# Sequence variants of a minibinder against adenine phosphoribosyltransferase

The target is adenine phosphoribosyltransferase from *Nocardioides* sp.

Target sequence: MTLPGPEAPGLSEALALIADVPDFPQPGILFKDITPLLAEHAALEAVVAALAAPGRDQTGAPVVDKVLGMESRGFILGAPVALALGVGFVPVRKAGKLPRATYAVSYALEYGEATLEVHQDALEPGDRVLLVDDVLATGGTARATIDLVEKCGASVHAVAILMELGFLPGREALGTVPLTTLLTV

Starting minibinder, the first parent: QLYNGVDLKKLSDAELVEFFNEMKVEYQRTKKAYENSGGNEEKRREFLSVKKIYVATADLYYAKYLGF

This is the structural model for those sequences.
């Protein structure tokens, strides 16, 4: 089986559906609205396939055991990616949101703390994880999630992101973890 | 509480947008200066100082505008 070329059929068209909304929510902001992409089945399918690809080997077989998405927008793309790979989806949430026993990591940010949690029974030691999110900004939350996964005895195989904000050093925050981004802005 | 003499938590939304854009410019300028310097230590210190402020500003900015 031969994988598609550098960009899957329809991916370029799918990414073109991301709308630029100037001056929203405030003057001087250019908001990137992905909802037109999400609303088109073919576009959503193309994006999900592209985000799933780092979780597959060259034969198309999954090489991860779980897909993780971070609260709350990471759930939107993360769950369909898990489905496409035939594996389970695990939400990573802010402290206090999950109803059963959790593992937690508190990560000092420049302006505060992020405490992220995952259910203790969601990951097994040796699990390989694909981390999925819509935007990579400063990378602080993703870094903390990688640390949380490692504390569970699992590993992050790759990070797959729809949109990287290239003017921020988010890629650097992820260290050596392989990173796939579909769009850099 | 102060970044380059600015308390980021006290900025209005318009001031935060303006400061974020100023720090974005400063980040790129100091990064380029350091990269072009062949590892100059003073340029490295300036770059890392600006980067710290820029990342802190970006965290606050995107907490307000991307977390809807």
């Amino acid at each position: 089986m031969t994988l598609p070329g550098p960009e899957a059929p329809g991916l370029s068209e799918a990414l073109a559906l991301i709308a630029d909304v100037p001056d929203f929510p405030q003057p001087g902001i250019l908001f990137k609205d992905i909802t037109p992409l999400l609303a088109e089945h073919a576009a959503l399918e193309a994006v999900v396939a592209a985000l799933a690809a780092p979780g597959r080997d060259q034969t198309g077989a999954p090489v991860v055991d779980k897909v993780l998405g971070m609260e709350s927008r990471g759930f939107i793309l993360g769950a369909p990616v898990a489905l496409a790979l035939g594996v389970g989806f695990v939400p990573v949430r802010k402290a206090g949101k999950l109803p059963r026993a959790t593992y937690a990591v508190s990560y000092a940010l420049e302006y505060g703390e992020a405490t992220l949690e995952v259910h203790q029974d969601a990951l097994e030691p040796g699990d390989r994880v694909l981390l999925v999110d819509d935007v990579l900004a400063t990378g602080g939350t993703a870094r903390a999630t990688i640390d949380l996964v490692e504390k569970c005895g699992a590993s992050v195989h790759a990070v797959a992101i729809l949109m990287e904000l290239g003017f921020l050093p988010g890629r650097e925050a992820l260290g050596t973890v392989p990173l796939t981004t579909l769009l850099t802005v | 509480q102060l970044y380059n003499g600015v308390d980021l938590k006290k900025l209005s939304d318009a001031e935060l947008v303006e400061f974020f854009n100023e720090m974005k410019v400063e980040y790129q300028r100091t990064k380029k200066a350091y990269e072009n310097s062949g590892g100059n230590e003073e340029k490295r210190r300036e770059f890392l100082s600006v980067k710290k402020i820029y990342v802190a500003t970006a965290d606050l900015y995107y907490a307000k505008y991307l977390g809807f």

Structures and outcomes alike are computed, not measured: the effect of each sequence change is inferred from how a structure prediction model scores the interface.

## K9Q + K51R + A56L + D59S

Upon K9Q + K51R + A56L + D59S, the complex with the target is predicted to form far less readily, and the parent is kept. In the parent, K9 lies against the target's Y111, K51 pairs with E172 in a salt bridge, A56 sits on E110, and D59 hydrogen-bonds to T138. The model finds no dependable placement for the variant, so its new contacts cannot be read. One possible contributor is A56L, which sets a larger, nonpolar side chain beside the charged E110, but the four swaps are not separated.

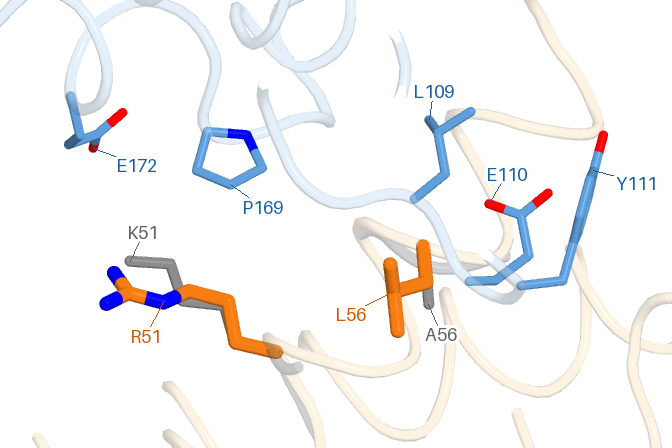
Close-up of K51R and A56L, with the old side chains in gray, the new ones in orange and the target's L109, E110, Y111, P169 and E172 in blue. Each close-up shows one of several predicted models, with close polar atoms joined by dashes; a bond that most other predictions lack is treated as absent in the text.

## Y54F + V55A

Y54F + V55A is predicted to weaken binding to the target greatly, so neither swap is carried forward. Both residues lie on the binder's second helix. The side chain of Y54 hydrogen-bonds to the backbone of the target's F167 and rests on F167 and L168, while V55 covers T138 and P169. The variant's placement is too uncertain to show what replaces these contacts. Phenylalanine has no hydroxyl with which to keep that hydrogen bond, and alanine is smaller than valine; either change may contribute.

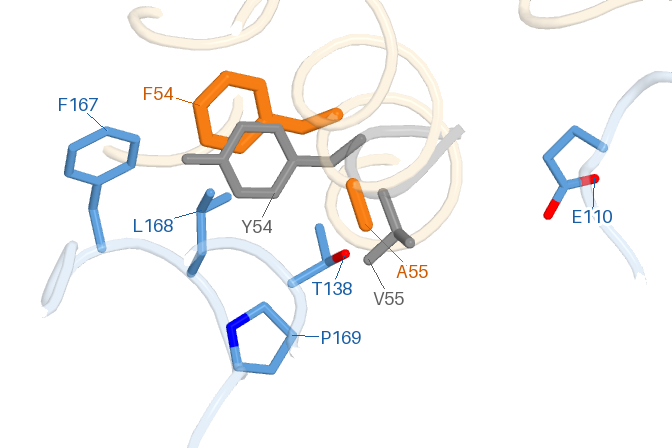
Close-up of Y54F and V55A beside the target's E110, T138, F167, L168 and P169.

## D7L + K24E + K52L + Y65F

With D7L + K24E + K52L + Y65F in place, the binder plausibly binds the target far worse, by the model's estimate, and the parent stays. K24 lies along the target's F167, K52 along E110, and Y65 against P25 and I29; D7 makes only marginal contact with Y111. No reliable pose emerges for the variant. K52L removes a positive charge from beside the negative E110, a plausible cost, though the result cannot be assigned to any single swap.

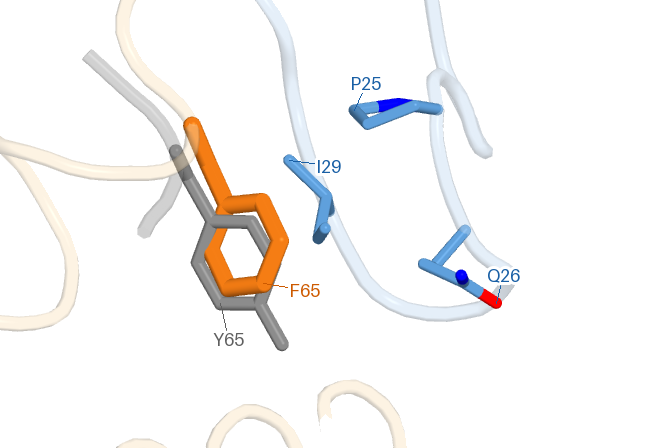
Close-up of Y65F beside the target's P25, Q26 and I29.

## K51R + A58Q

Predicted binding affinity following K51R + A58Q turns out far lower, and the parent is unchanged. K51 contacts the target's P169 and forms a salt bridge with E172; A58 rests on L168. Arginine keeps the positive charge, so charge alone does not account for the loss. A58Q puts a larger, polar side chain against a nonpolar leucine, which may be part of the reason. The variant's pose is too unsure to settle the matter.

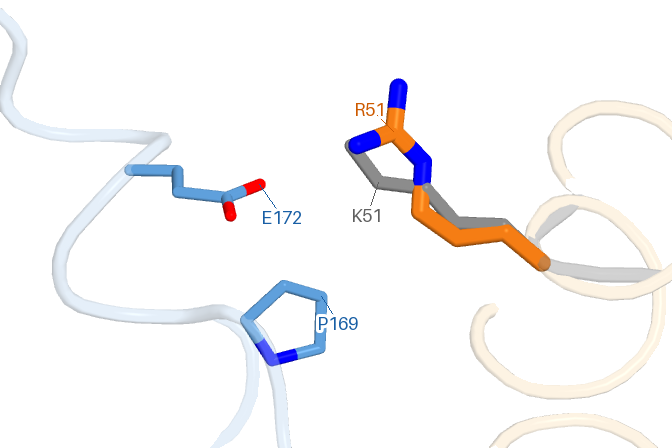
Close-up of K51R, with the variant laid onto the earlier design's pose, beside the target's P169 and E172.

## Y54R + L66V

For complex formation with the target, the modelled consequence of Y54R + L66V is a large loss, and the parent is retained. Y54R replaces an aromatic residue with a charged one beside the target's F167 and L168, a likely poor match for those nonpolar side chains. L66 hydrogen-bonds to R73 through its own backbone, so L66V does not remove the group involved. With no trustworthy pose, the two swaps cannot be told apart.

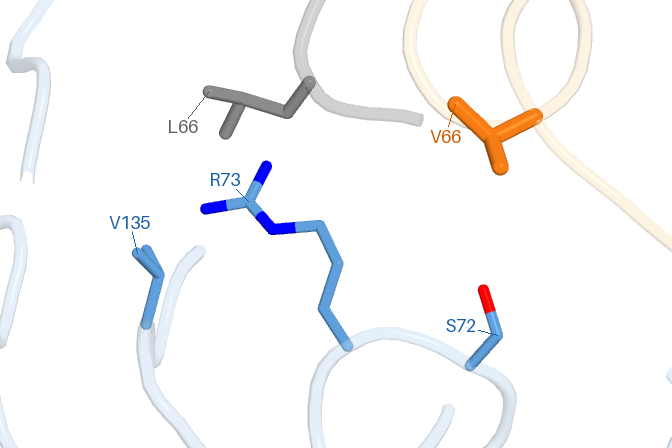
Close-up of L66V, with the variant laid onto the earlier design's pose, beside the target's S72, R73 and V135.

## K9Q

The predicted affinity after K9Q is flat: the variant ranks about level with the parent, which is kept. Q9 still lies against the target's Y111 and now hydrogen-bonds to its backbone through the side chain. D59 also gains contact with Y111, including a hydrogen bond from its own backbone, while L8 loses both its packing and its backbone hydrogen bond there. These exchanges may offset one another. Because K9Q alone costs little, it is an unlikely main cause of the loss seen when it is combined with K51R, A56L and D59S.

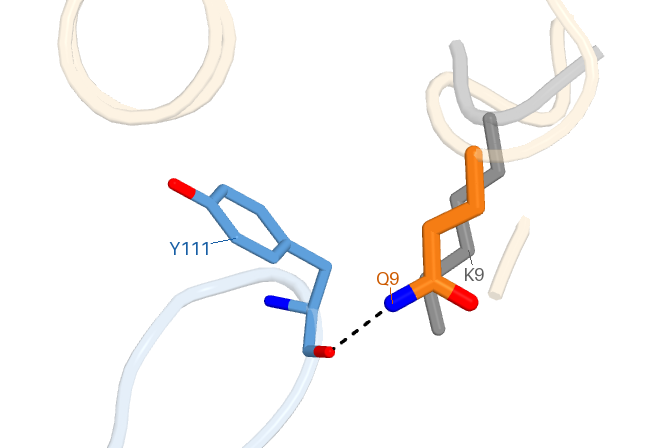
Close-up of K9Q beside the target's Y111.

## N21D + Y62F

Upon N21D + Y62F, the complex is predicted to form about as readily as before, and the parent stays. N21 has only a marginal contact with the target's G28, and D21 has none that lasts. F62 keeps the contacts of Y62 with L165 and L168 and adds F167, while Y54 gives up its packing on F167. Both tyrosine and phenylalanine offer an aromatic ring to this nonpolar patch, which may be why little changes.

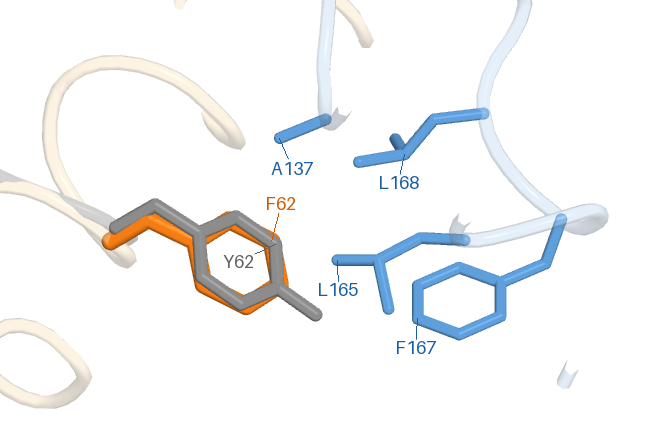
Close-up of Y62F beside the target's A137, L165, F167 and L168.

## Y65D

Y65D is predicted to leave binding to the target about unchanged, and it is not carried forward. Y65 lies against the target's P25 and I29, whereas D65 only grazes P25. L8 also loses its contacts with Y111, and Y61 its contact with I29. So much lost contact would suggest a weaker complex, and the contacts do not explain why the ranking holds.

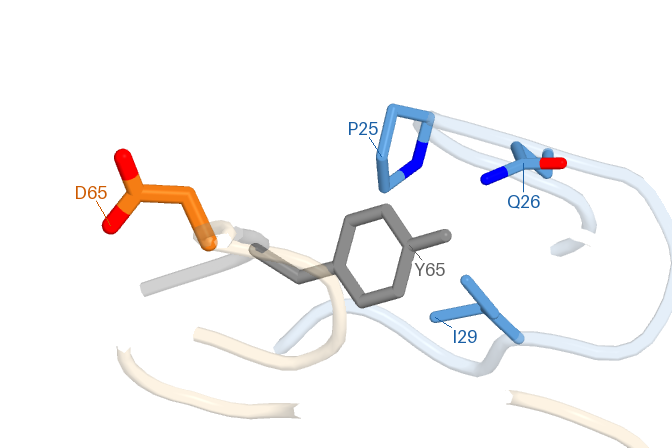
Close-up of Y65D beside the target's P25, Q26 and I29.

## D13N + L60Y

With D13N + L60Y in place, the binder plausibly binds the target better, according to the prediction, and both swaps enter the new parent. On the first helix, D13 already touches the target's Q26; N13 keeps that contact and adds a hydrogen bond. On the second, L60 has no steady contact, while Y60 reaches Y111. L8 loses its contacts with Y111. The added contacts may outweigh that loss, but the swaps are not tested apart.

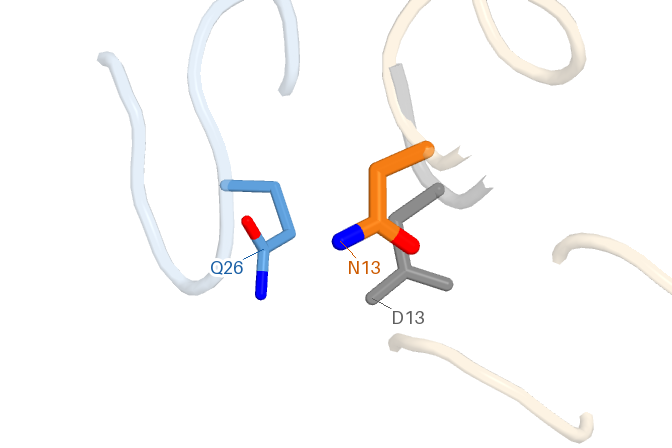
Close-up of D13N beside the target's Q26.

## Y65F

Predicted binding affinity following Y65F turns out higher, and F65 joins the parent. Tyrosine and phenylalanine touch the same target residues here: P25, Q26 and I29. The swap removes only a hydroxyl, and the less polar ring may suit P25 and I29 better. Since Y65F helps on its own in this parent, it is an unlikely cause of the loss seen earlier beside D7L, K24E and K52L.

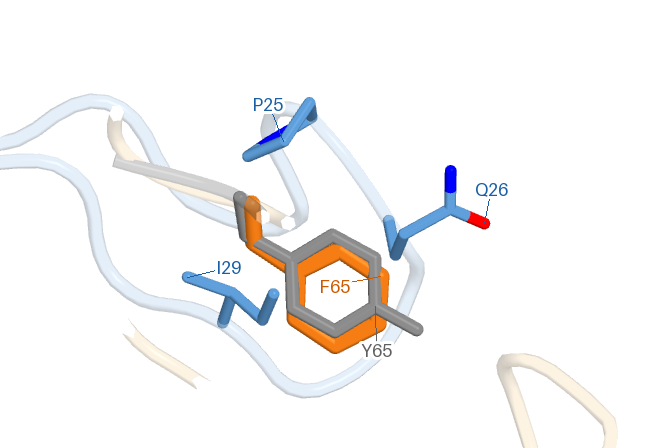
Close-up of Y65F beside the target's P25, Q26 and I29.

## F65H

For complex formation with the target, the modelled consequence of F65H is a loss, and F65 stays. H65 only grazes P25, giving up F65's contacts with Q26 and I29. L66 shifts from F31 towards P25 and I29, F20 gains F167, V17 loses G28, and F68 loses A137. Histidine is aromatic but more polar than phenylalanine, which may suit this nonpolar contact less well.

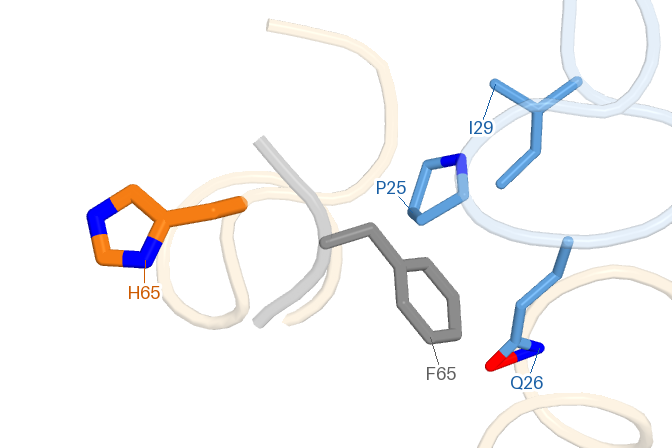
Close-up of F65H beside the target's P25, Q26 and I29.

## F20M + Y54M + A58P + L66I

The predicted affinity after F20M + Y54M + A58P + L66I is far lower, so the parent is kept. Y54 and A58 contact the target's F167 and L168, L66 rests on F31, and F20 has only slight contact with F167. The variant has no dependable pose. Proline fits poorly within a helix, so A58P is a plausible contributor, but the four swaps remain entangled.

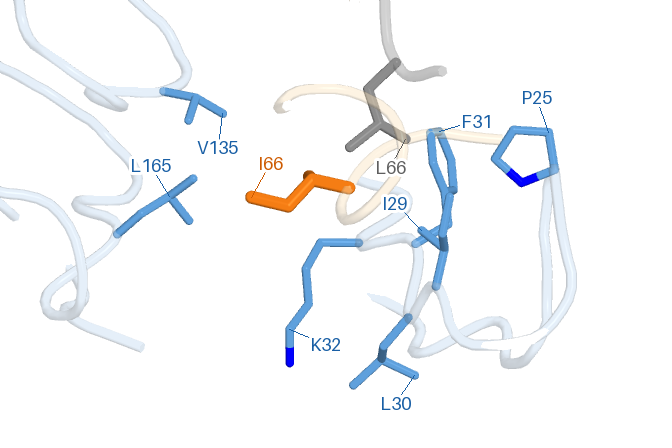
Close-up of L66I, with the variant laid onto the earlier design's pose, beside the target's P25, I29, L30, F31, K32, V135 and L165.

## Y54R + G67M

Upon Y54R + G67M, the complex is predicted to form far less readily, and the parent stays. G67 has no steady contact with the target, whereas Y54 hydrogen-bonds to the backbone of F167 and packs on F167 and L168. Placing arginine's charge against these nonpolar side chains is again a plausible cost. G67M is not tested alone, and the variant's pose is unreliable.

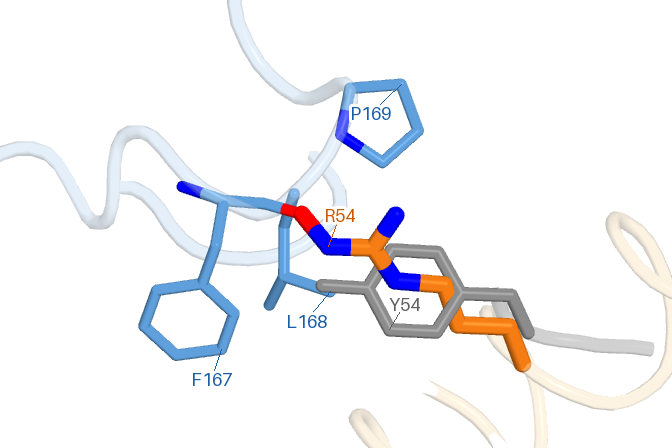
Close-up of Y54R beside the target's F167, L168 and P169.

## K51A + Y54N + L66E + F68Y

K51A + Y54N + L66E + F68Y is predicted to weaken binding to the target greatly, and none of it is kept. A51 loses the salt bridge with E172. N54 keeps the hydrogen bond to the backbone of F167 but not the packing on F167 and L168. E66 no longer rests on F31, and Y68 moves onto F31 from R73, V135 and A137. New contacts from F20 and N21 do not make up the difference. The lost charge pairing and nonpolar packing may both matter.

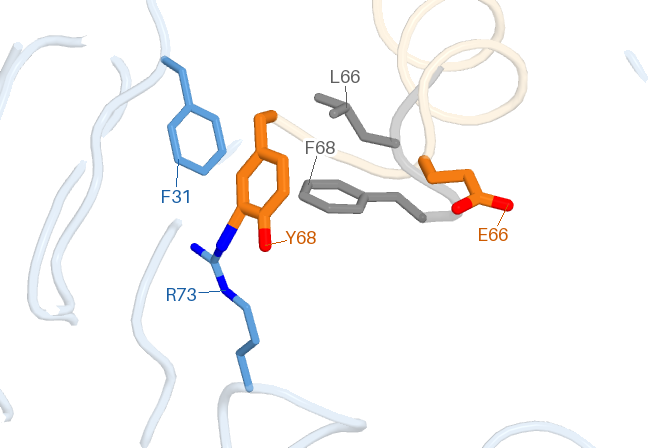
Close-up of F68Y and L66E, with the old binder laid onto the new pose, beside the target's F31 and R73.

## N4T + N40D + L66F + F68R

With N4T + N40D + L66F + F68R in place, the binder plausibly binds the target better, in the model's view, and all four swaps enter the parent. Residues 4 and 40 touch nothing steadily before or after. F66 keeps F31, adds I29, and hydrogen-bonds to R73 through its backbone. R68 forms salt bridges with the target's D133 and D134 and hydrogen-bonds to the backbone of V135, although it sits near the like-charged R73. Pairing opposite charges is a likely source of the gain, but L66F is not separated from it.

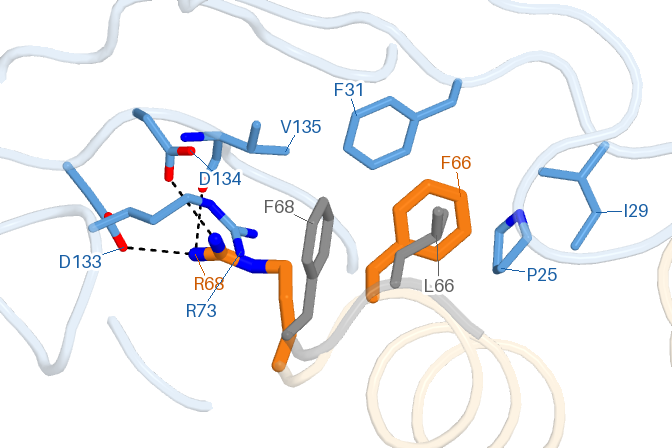
Close-up of F68R and L66F beside the target's P25, I29, F31, R73, D133, D134 and V135.

## Y27E + Y54M

Predicted binding affinity following Y27E + Y54M turns out lower, and the parent is kept. E27 loses the contact Y27 makes with the target's P169. M54 still touches L168 but gives up F167 and the hydrogen bond to its backbone, and Y62 also leaves L168. Losing two aromatic side chains from this largely nonpolar patch may explain the result; their shares are unknown.

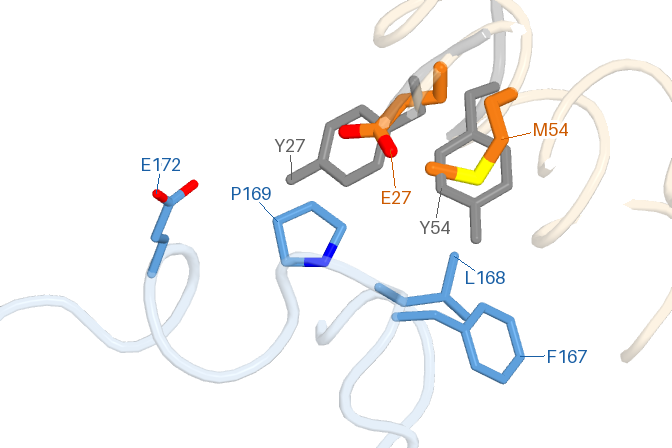
Close-up of Y54M and Y27E beside the target's F167, L168, P169 and E172.

## K9E + V17T + K24L + A58Y

For complex formation with the target, the modelled consequence of K9E + V17T + K24L + A58Y is a large loss, and the parent stands. K9 hydrogen-bonds to the backbone of the target's Y111, V17 packs on G28 and I29, K24 lies on F167, and A58 rests on L168. No dependable pose shows what follows. Tyrosine is far larger than alanine and may not fit at position 58, but any of the four swaps could contribute.

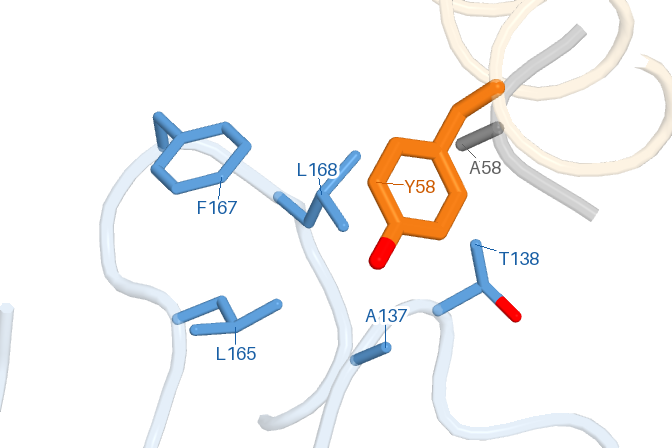
Close-up of A58Y beside the target's A137, T138, L165, F167 and L168.

## The resulting design

The best design carries N4T, D13N, N40D, L60Y, Y65F, L66F and F68R, and is predicted to bind far better than the starting one.

Final sequence: QLYTGVDLKKLSNAELVEFFNEMKVEYQRTKKAYENSGGDEEKRREFLSVKKIYVATADYYYAKFFGR

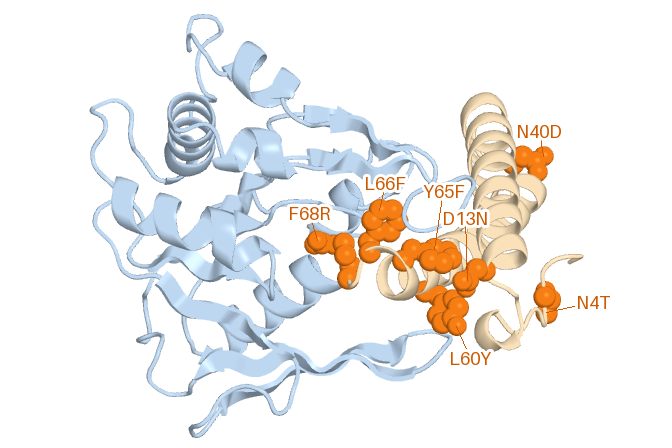
The whole final complex, with the target in pale blue, the binder in pale orange and the side chains that differ from the start as orange spheres.

## What this target wants from a binder

The predictions favor a binder whose second helix carries most of the interface, supported by the first helix and the chain's last residue. At position 54, tyrosine both packs on the target's F167 and L168 and hydrogen-bonds to the F167 backbone. Every variant that replaces it ranks lower, even with asparagine, which keeps the hydrogen bond, though other swaps always accompany the change. Position 62 accepts either tyrosine or phenylalanine.

At position 65, near P25 and I29, phenylalanine is favored over tyrosine and histidine in single swaps; aspartate's parity with tyrosine remains unexplained. Phenylalanine at 66 and arginine at 68 arrive together in a gain, with arginine facing D133 and D134. Asparagine at 13 and tyrosine at 60 likewise share their credit.

Lysine at 51, paired with E172, is best left alone: arginine and alanine appear there only in variants that rank far lower, though never by themselves. The same caution covers alanine at 58, where glutamine, proline and tyrosine all feature in large predicted losses. Position 9 is more tolerant, since glutamine matches lysine there. Overall, the predictions favor aromatic side chains against the nonpolar patches and positive charge opposite the target's acidic residues, and they advise against disturbing several established contacts at once.